# Trials on a nanobody against a response regulator

The target is a response regulator transcription factor from an Anaerolineae bacterium, possibly just one domain of it.

Target sequence: MSKVRVILADNESQVRQALHILLDHEMNMLVVGEASDAESLVEQTQISLPDLVLLDWELPGLSPTDPLSTLRSTCPNLQVIALSDWPGGQRQAIKAGANAFVSKVDSPERLLNALHAMDTKIKNS

Starting nanobody, numbered sequentially along its chain: QVQLVESGGGLVQAGGSLRLSCAASGFTSSNLVMRWYRQAPGKEREWVAAIVSDSGKTYYADSVKGRFTISRDNAKNTVYLQMNSLKPEDTAVYYCNVQEFINPRSSGSYWGQGTQVTVSA

Backbone model:
């Protein structure tokens, strides 16, 4: 079975390392890139052709009005889980086209549940 | 150790077809993204097509959609580019590229020597 290919996009290396550890326990997920800002996220998306981005919604350089269109010009079916600890971020992230939102201050189980739902969705597309 | 060998280029009239091959060997990971690029004289190298080795998912530049098909033969470890309905603007050196993903911080990009495609009016 093919694995879900994931980019971790967050400006803090400790957050990316924590996400790596979490994903290492998921047999069907493979981290294929990392990005610390929007410019490098565009580059990494072009390089690795991922299925999924775990995206810090406060990632430096994200467009405030159209943050995902450049990524989806390369990967039209790209799935995005928005990560944030700011109040009200969920509504804005979903409106901007994120496929799911997970609070960074919630338990890891919330992210794991979102990942399992994305795995099912990606495999059916 | 890693080797990429392109073949299949040549001269063809507009409307014709060519099939490029890239024989790839020496990779330690099965997690590859295999691509064709092209570079016309005086222009920057541009991406043409990609295939993800694990899923077989394919991607195409807008300029070649519907005319070019990327594929691979796992048994021969070879990637192909079938080019149909060729136009003079497709004239370029075509390069095979393989991106190997070993782990999140260790990946390699490997390039072939290129093969010339010339499309005459």

All structures and effects reported here come from computer prediction rather than measurement.

## Trial 1: Lys57 to Arg

If Lys57 to Arg is engineered into the binder's CDR2, the target is predicted to find it a tighter partner. Both side chains form a salt bridge with target Asp51, so no new contact explains the gain. Arginine's broader charged group may simply suit this pose. The mutant becomes the baseline, the best design so far.

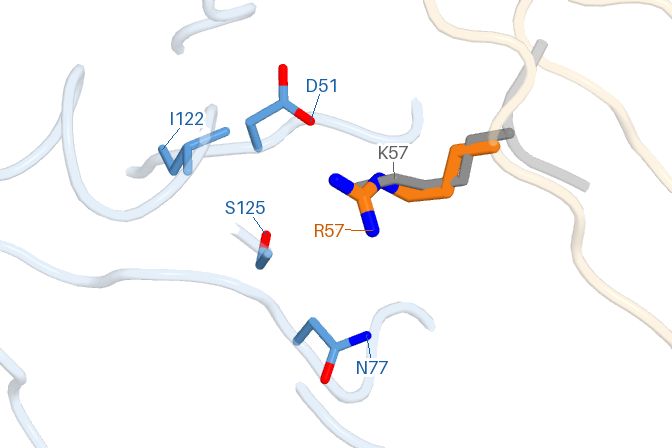
Lys57 to Arg near target Asp51, with the old side chain gray, the new one orange and target residues blue. The close-ups each come from a single predicted structure, whose polar contacts are dashed; a bond that most other predictions lack is treated as absent in the text.

## Trial 2: Asn103 to Lys

Asn103 to Lys in CDR3, when placed in the baseline, shifts predicted binding unfavorably. Asparagine has no stable partner, whereas lysine packs against target Leu30. Meanwhile, target His20 trades its contact with binder Pro104 for one with Arg105. That rearrangement may cost more than the new contact provides. Asn103 stays.

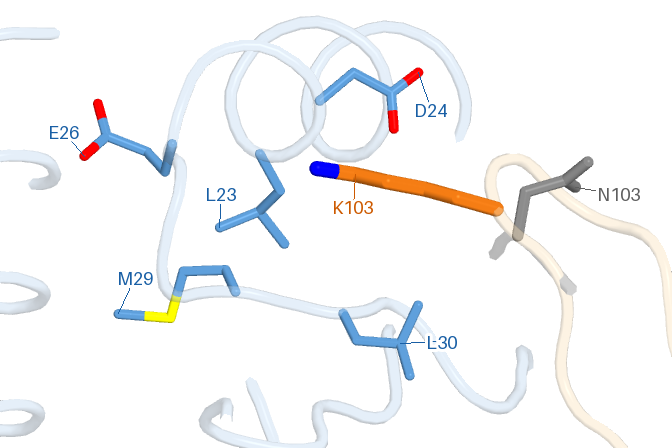
Asn103 to Lys near target Asp24 and Leu30, with the old binder overlaid on the new pose.

## Trial 3: Val33 to Ala, Phe101 to Asp, Pro104 to Thr

It seems that Val33 to Ala in CDR1, with Phe101 to Asp and Pro104 to Thr in CDR3, is very unfavorable to predicted binding. The model cannot place this binder reliably. In the baseline, Val33 only grazes the target, Phe101 rests on target Ile47 and Ser48, and Pro104 on His20 and Val31. Lost nonpolar packing is a plausible cause, but no single mutation can be blamed. All three are dropped.

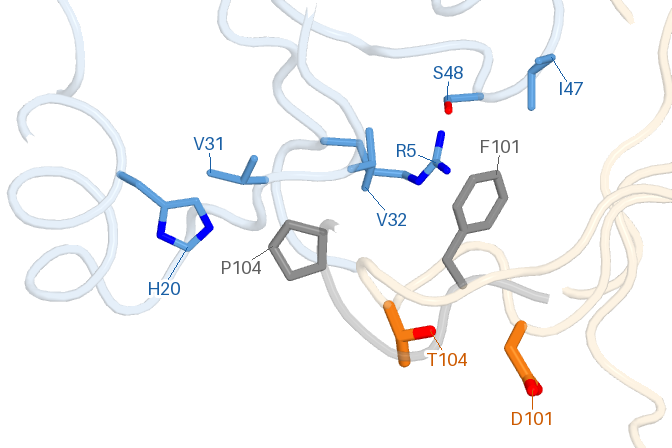
Phe101 to Asp and Pro104 to Thr, with target His20, Val31, Ile47 and Ser48.

## Trial 4: Phe101 to Thr

If Phe101 to Thr is engineered into the binder, the target is expected to find it a much looser partner. The ring lies against target Ile47 and Ser48, while threonine packs only on Val32. A small polar side chain probably covers too little of this surface. Phe101 stays.

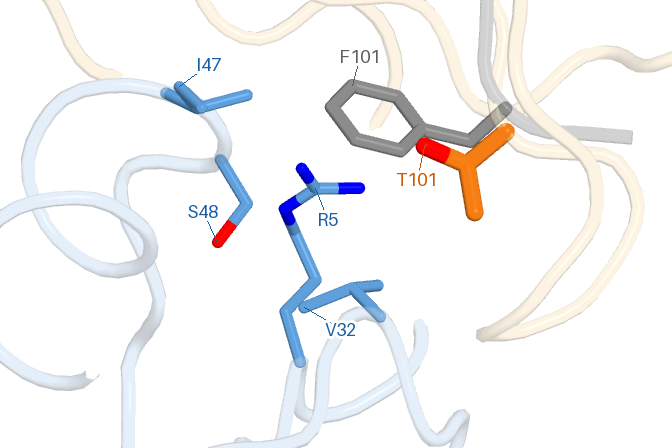
Phe101 to Thr among target Val32, Ile47 and Ser48.

## Trial 5: Ala50 to Val

Ala50 to Val in CDR2, when placed in the baseline, shifts modelled binding very unfavorably. Alanine just brushes target Leu49, and with valine no dependable complex emerges. The contacts give no explanation, though the branched side chain may lack room in this arrangement. The baseline stands.

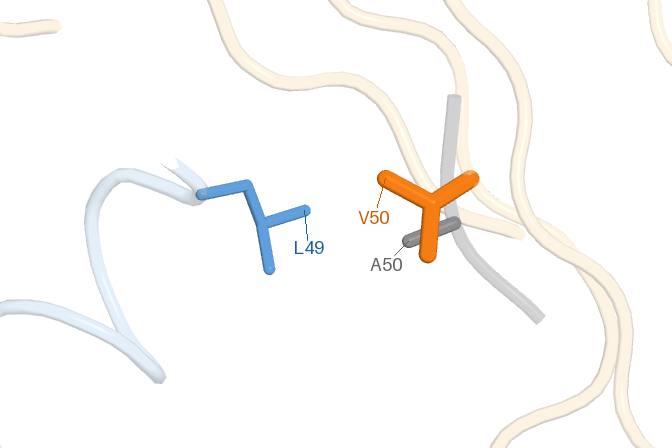
Ala50 to Val beside target Leu49.

## Trial 6: Tyr59 to Asn

It seems that Tyr59 to Asn in CDR2 is favorable to predicted binding. Tyrosine packs against target Leu49 and Cys75. Asparagine keeps Leu49 and adds a hydrogen bond to the backbone of target Gln46.

The binder also shifts. Its Arg35 gives up the Gln46 backbone but gains packing on target Ile47 and a hydrogen bond to Ser48, and its framework Trp47 settles against Gln46. Binder Asn31 loses its bond to target Arg5, and binder Asp54 its packing on Ser2. The shorter side chain may permit a better seating overall. Asn59 joins the baseline.

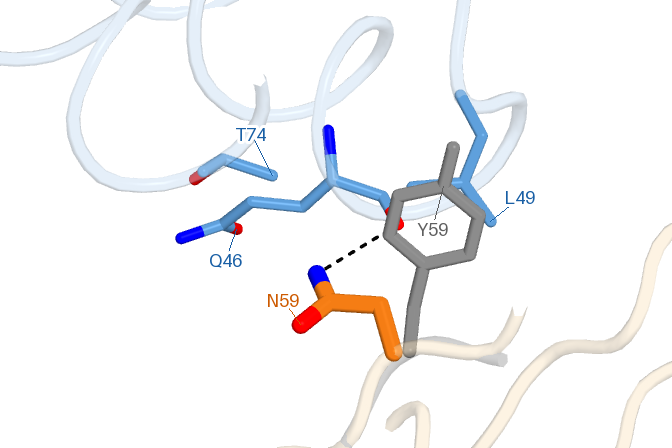
Tyr59 to Asn near target Gln46 and Leu49, with the old binder overlaid on the new pose.

## Trial 7: Ala50 to Val, Thr58 to Val

If Ala50 to Val and Thr58 to Val are engineered into CDR2, the target is predicted to find the binder a tighter partner. Ala50 now touches target Ile47, and valine extends that hydrophobic contact to Leu49. Position 58 only skims Leu49 with either residue, while binder Asp54 gains a hydrogen bond to target Ser2.

The contrast with trial 5 suggests that Val50 depends on its surroundings, perhaps the shifted pose or Val58. Both mutations are kept.

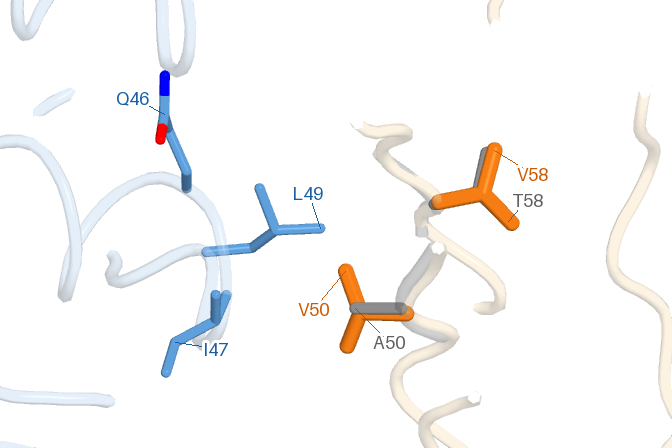
Ala50 to Val and Thr58 to Val near target Gln46, Ile47 and Leu49.

## Trial 8: Phe101 to Met

Phe101 to Met, when placed in the baseline, shifts computed binding unfavorably. In the current pose, both residues pack against target Leu30 and Val32. With the partners unchanged, the difference may lie in shape, since a rigid ring offers a broader face than a flexible chain. Phe101 is retained.

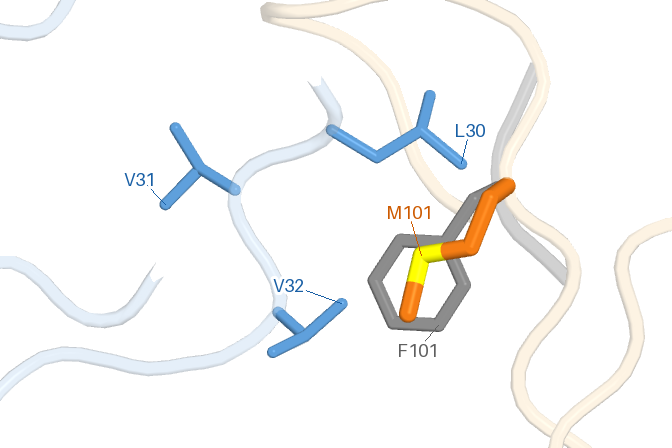
Phe101 to Met beside target Leu30, Val31 and Val32.

## Trial 9: Pro104 to Phe

It seems that Pro104 to Phe is very unfavorable to predicted binding. Proline sits against target Asp24. Phenylalanine instead reaches Lys3, Met29 and Leu30, and its backbone hydrogen-bonds to that of Val31. However, binder Asn31, Asp54 and Arg105 lose their contacts with target Leu30, Ser2 and His20, respectively. Accommodating the ring apparently disturbs the wider interface. The mutation is discarded.

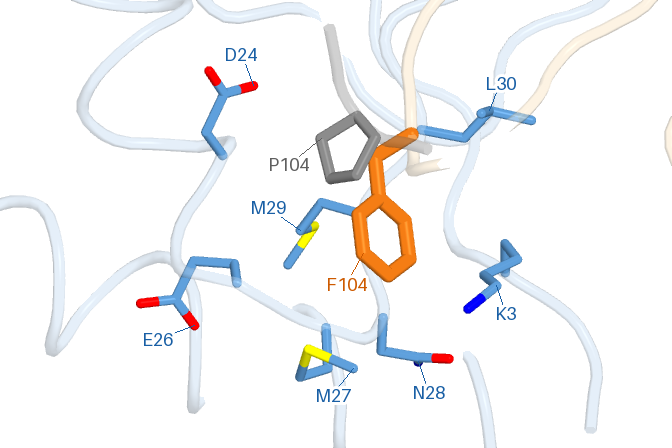
Pro104 to Phe among target Lys3, Asp24, Met29 and Leu30.

## Trial 10: Val58 to Thr, Asn103 to Lys

If Val58 to Thr and Asn103 to Lys are engineered into the binder, the target is expected to find it a looser partner. Position 58 remains at the edge of target Leu49, and position 103 swaps a faint contact with Leu30 for one with His20.

The pose moves, bringing binder Ile102 against target His20 and Val31, while binder Phe101, Pro104 and Arg105 lose Val32, Asp24 and His20, respectively. As in trial 2, Lys103 may unsettle CDR3, although Thr58 could contribute. Neither is kept.

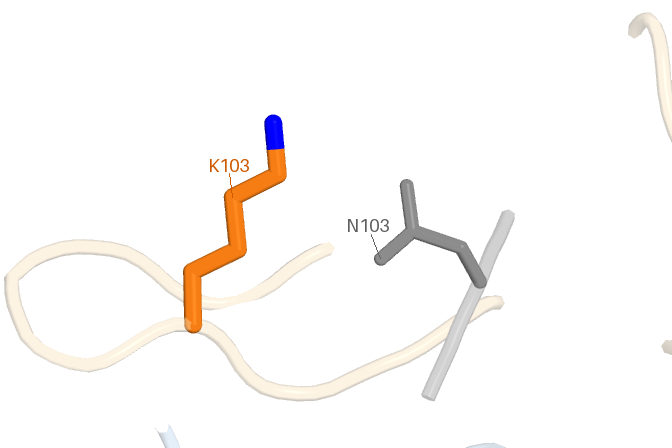
Asn103 to Lys, with the old binder overlaid on the new pose and no target residue near enough to draw.

## Trial 11: Asn103 to Lys, Pro104 to Phe

Asn103 to Lys and Pro104 to Phe, when placed together in the baseline, shift predicted binding very unfavorably. Asn103 lightly touches target Leu30 and Pro104 rests on Asp24, but the double mutant has no trustworthy placement. Each mutation has fared poorly alone, and pairing them rescues neither. The baseline is unchanged.

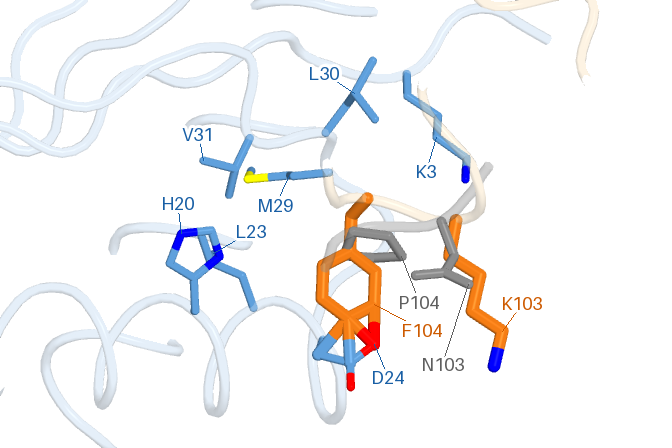
Asn103 to Lys and Pro104 to Phe near target Asp24 and Leu30.

## Trial 12: Val33 to Thr, Pro104 to Ser, Arg105 to Glu

It seems that the combination of Val33 to Thr, Pro104 to Ser and Arg105 to Glu is favorable to predicted binding. Thr33 turns a glancing contact with target Arg5 into a hydrogen bond. Ser104 packs against the target helix at His20 and Ile21, and hydrogen-bonds to Asp24 through both its hydroxyl and its backbone, whose amide hydrogen proline lacks. Glu105 gives up arginine's packing on His20 and Asp24 and finds no lasting partner.

Binder Phe101 moves from target Leu30 toward Gly33 and Glu34, while binder Asn31 and Asp54 release target Leu30 and Ser2. The new hydrogen bonds plausibly outweigh these losses, but credit cannot be divided among the mutations. All three enter the baseline.

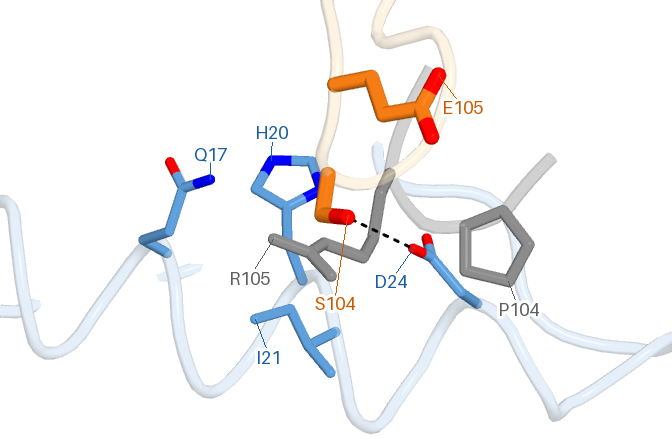
Pro104 to Ser and Arg105 to Glu near target His20, Ile21 and Asp24, with the old binder overlaid on the new pose.

## Trial 13: Asn59 to Arg

If Asn59 to Arg is engineered into the binder, the target is predicted to find it a much looser partner. Arginine packs against target Gln46, Leu49 and Thr74 but forfeits the hydrogen bond to the Gln46 backbone. Binder Trp47 also loses Gln46. Like tyrosine, arginine may be too large for the fit that asparagine allows. Asn59 stays.

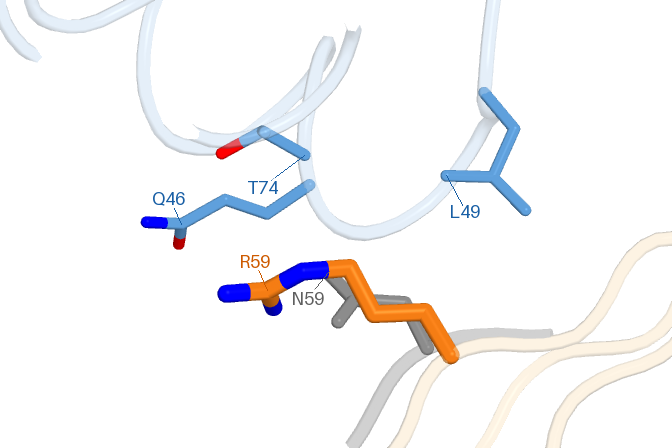
Asn59 to Arg among target Gln46, Leu49 and Thr74.

## Trial 14: Arg57 to Lys, Asn59 to Tyr, Ser104 to Arg

Arg57 to Lys, Asn59 to Tyr and Ser104 to Arg, when placed in the baseline, shift modelled binding very unfavorably. The binder's position becomes uncertain. The replaced residues all make polar contacts with the target: Arg57 with Asp51 and the Leu49 backbone, Asn59 with the Gln46 backbone, and Ser104 with Asp24. This trial cannot separate their contributions, and the set is dropped.

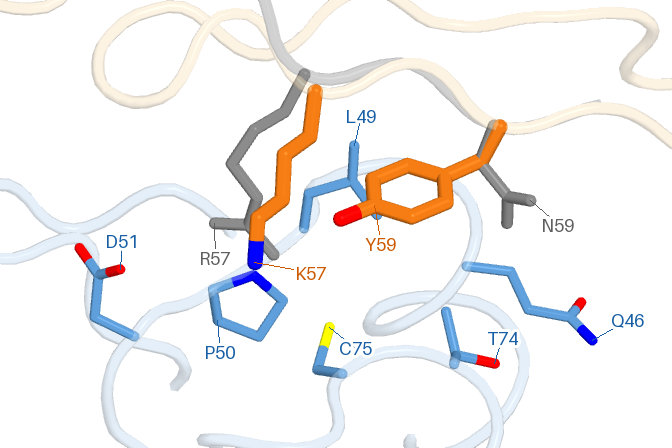
Asn59 to Tyr and Arg57 to Lys near target Gln46, Leu49 and Asp51, with the variant overlaid on the earlier pose.

## Trial 15: Arg57 to Lys

It seems that Arg57 to Lys alone is largely inconsequential for predicted binding. Arginine pairs with target Asp51 and both packs on and hydrogen-bonds to Leu49, whereas lysine only grazes them. Relief of repulsion between Arg57 and target Arg5 may compensate, as may binder Asn31 regaining target Leu30.

Arginine's advantage in trial 1 thus appears to depend on context, and the loss in trial 14 probably involves the other two mutations. Arg57 remains.

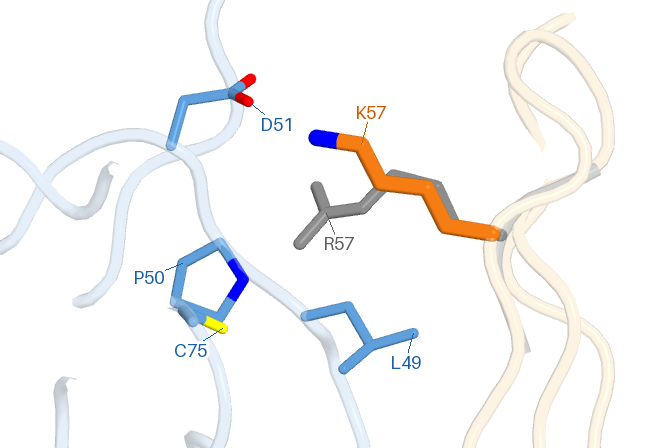
Arg57 to Lys beside target Leu49 and Asp51.

## Trial 16: Arg35 to Phe

If Arg35 to Phe is engineered into CDR1, the target is expected to find the binder a much looser partner. The ring preserves packing on target Ile47 but cannot make arginine's hydrogen bonds to the Ile47 backbone and Ser48. Binder Phe101 slides from target Gly33 and Glu34 back to Leu30, and binder Asn31 and Asp54 regain their earlier contacts. Arginine's hydrogen bonds probably help anchor the interface, and Arg35 is kept.

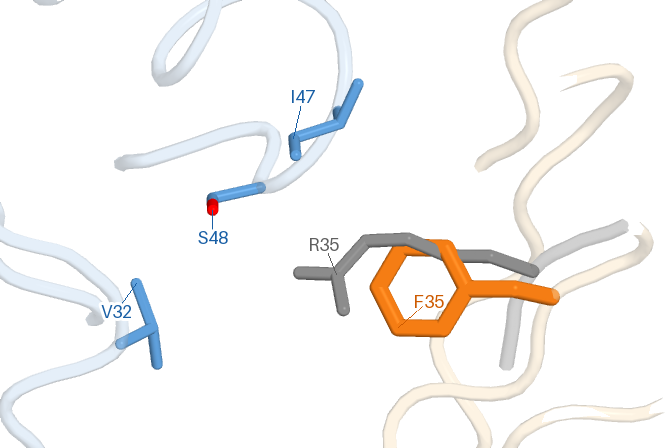
Arg35 to Phe near target Val32, Ile47 and Ser48.

## The resulting design

The best design comes from trial 12. It differs from the start at Thr33, Val50, Arg57, Val58, Asn59, Ser104 and Glu105. Its interface is modelled with confidence, and its predicted binding is far better than that of the starting nanobody.

Final sequence: QVQLVESGGGLVQAGGSLRLSCAASGFTSSNLTMRWYRQAPGKEREWVAVIVSDSGRVNYADSVKGRFTISRDNAKNTVYLQMNSLKPEDTAVYYCNVQEFINSESSGSYWGQGTQVTVSA

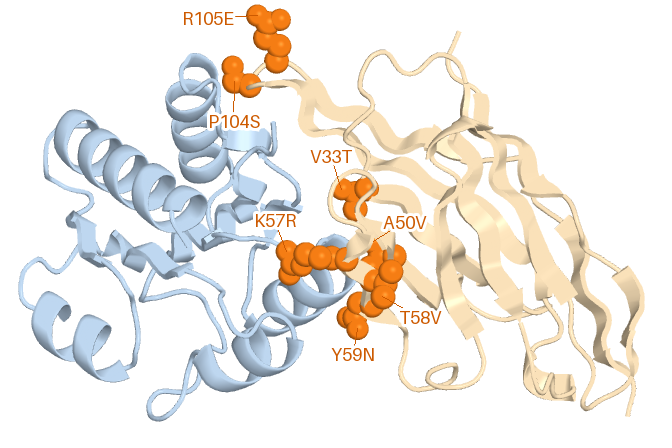
The whole final complex, with the target pale blue, the binder pale orange and side chains that differ from the start as orange spheres.

## What this target wants from a binder

Around target Gln46 to Leu49, the predictions favor nonpolar packing edged with hydrogen bonds. Binder Trp47, Val50 and Val52 supply packing, although Val50 is favored only in a design that also has Asn59 and Val58. Position 35 needs a hydrogen-bond donor such as arginine, and position 59 does best with compact, polar asparagine. Next door, at position 57, arginine pairs with target Asp51, but lysine fares about as well in the final setting.

Along target Val31 to Glu34, the predictions favor an aromatic ring at binder position 101. Small hydroxyl-bearing residues at 33 and 104 suit target Arg5 and Asp24, though they are supported only as a group with Glu105.

The predictions argue against phenylalanine at 35, large side chains at 59 or 104, threonine or methionine at 101, and lysine at 103. A new local contact is of little use here if the rest of the interface loosens to make room for it.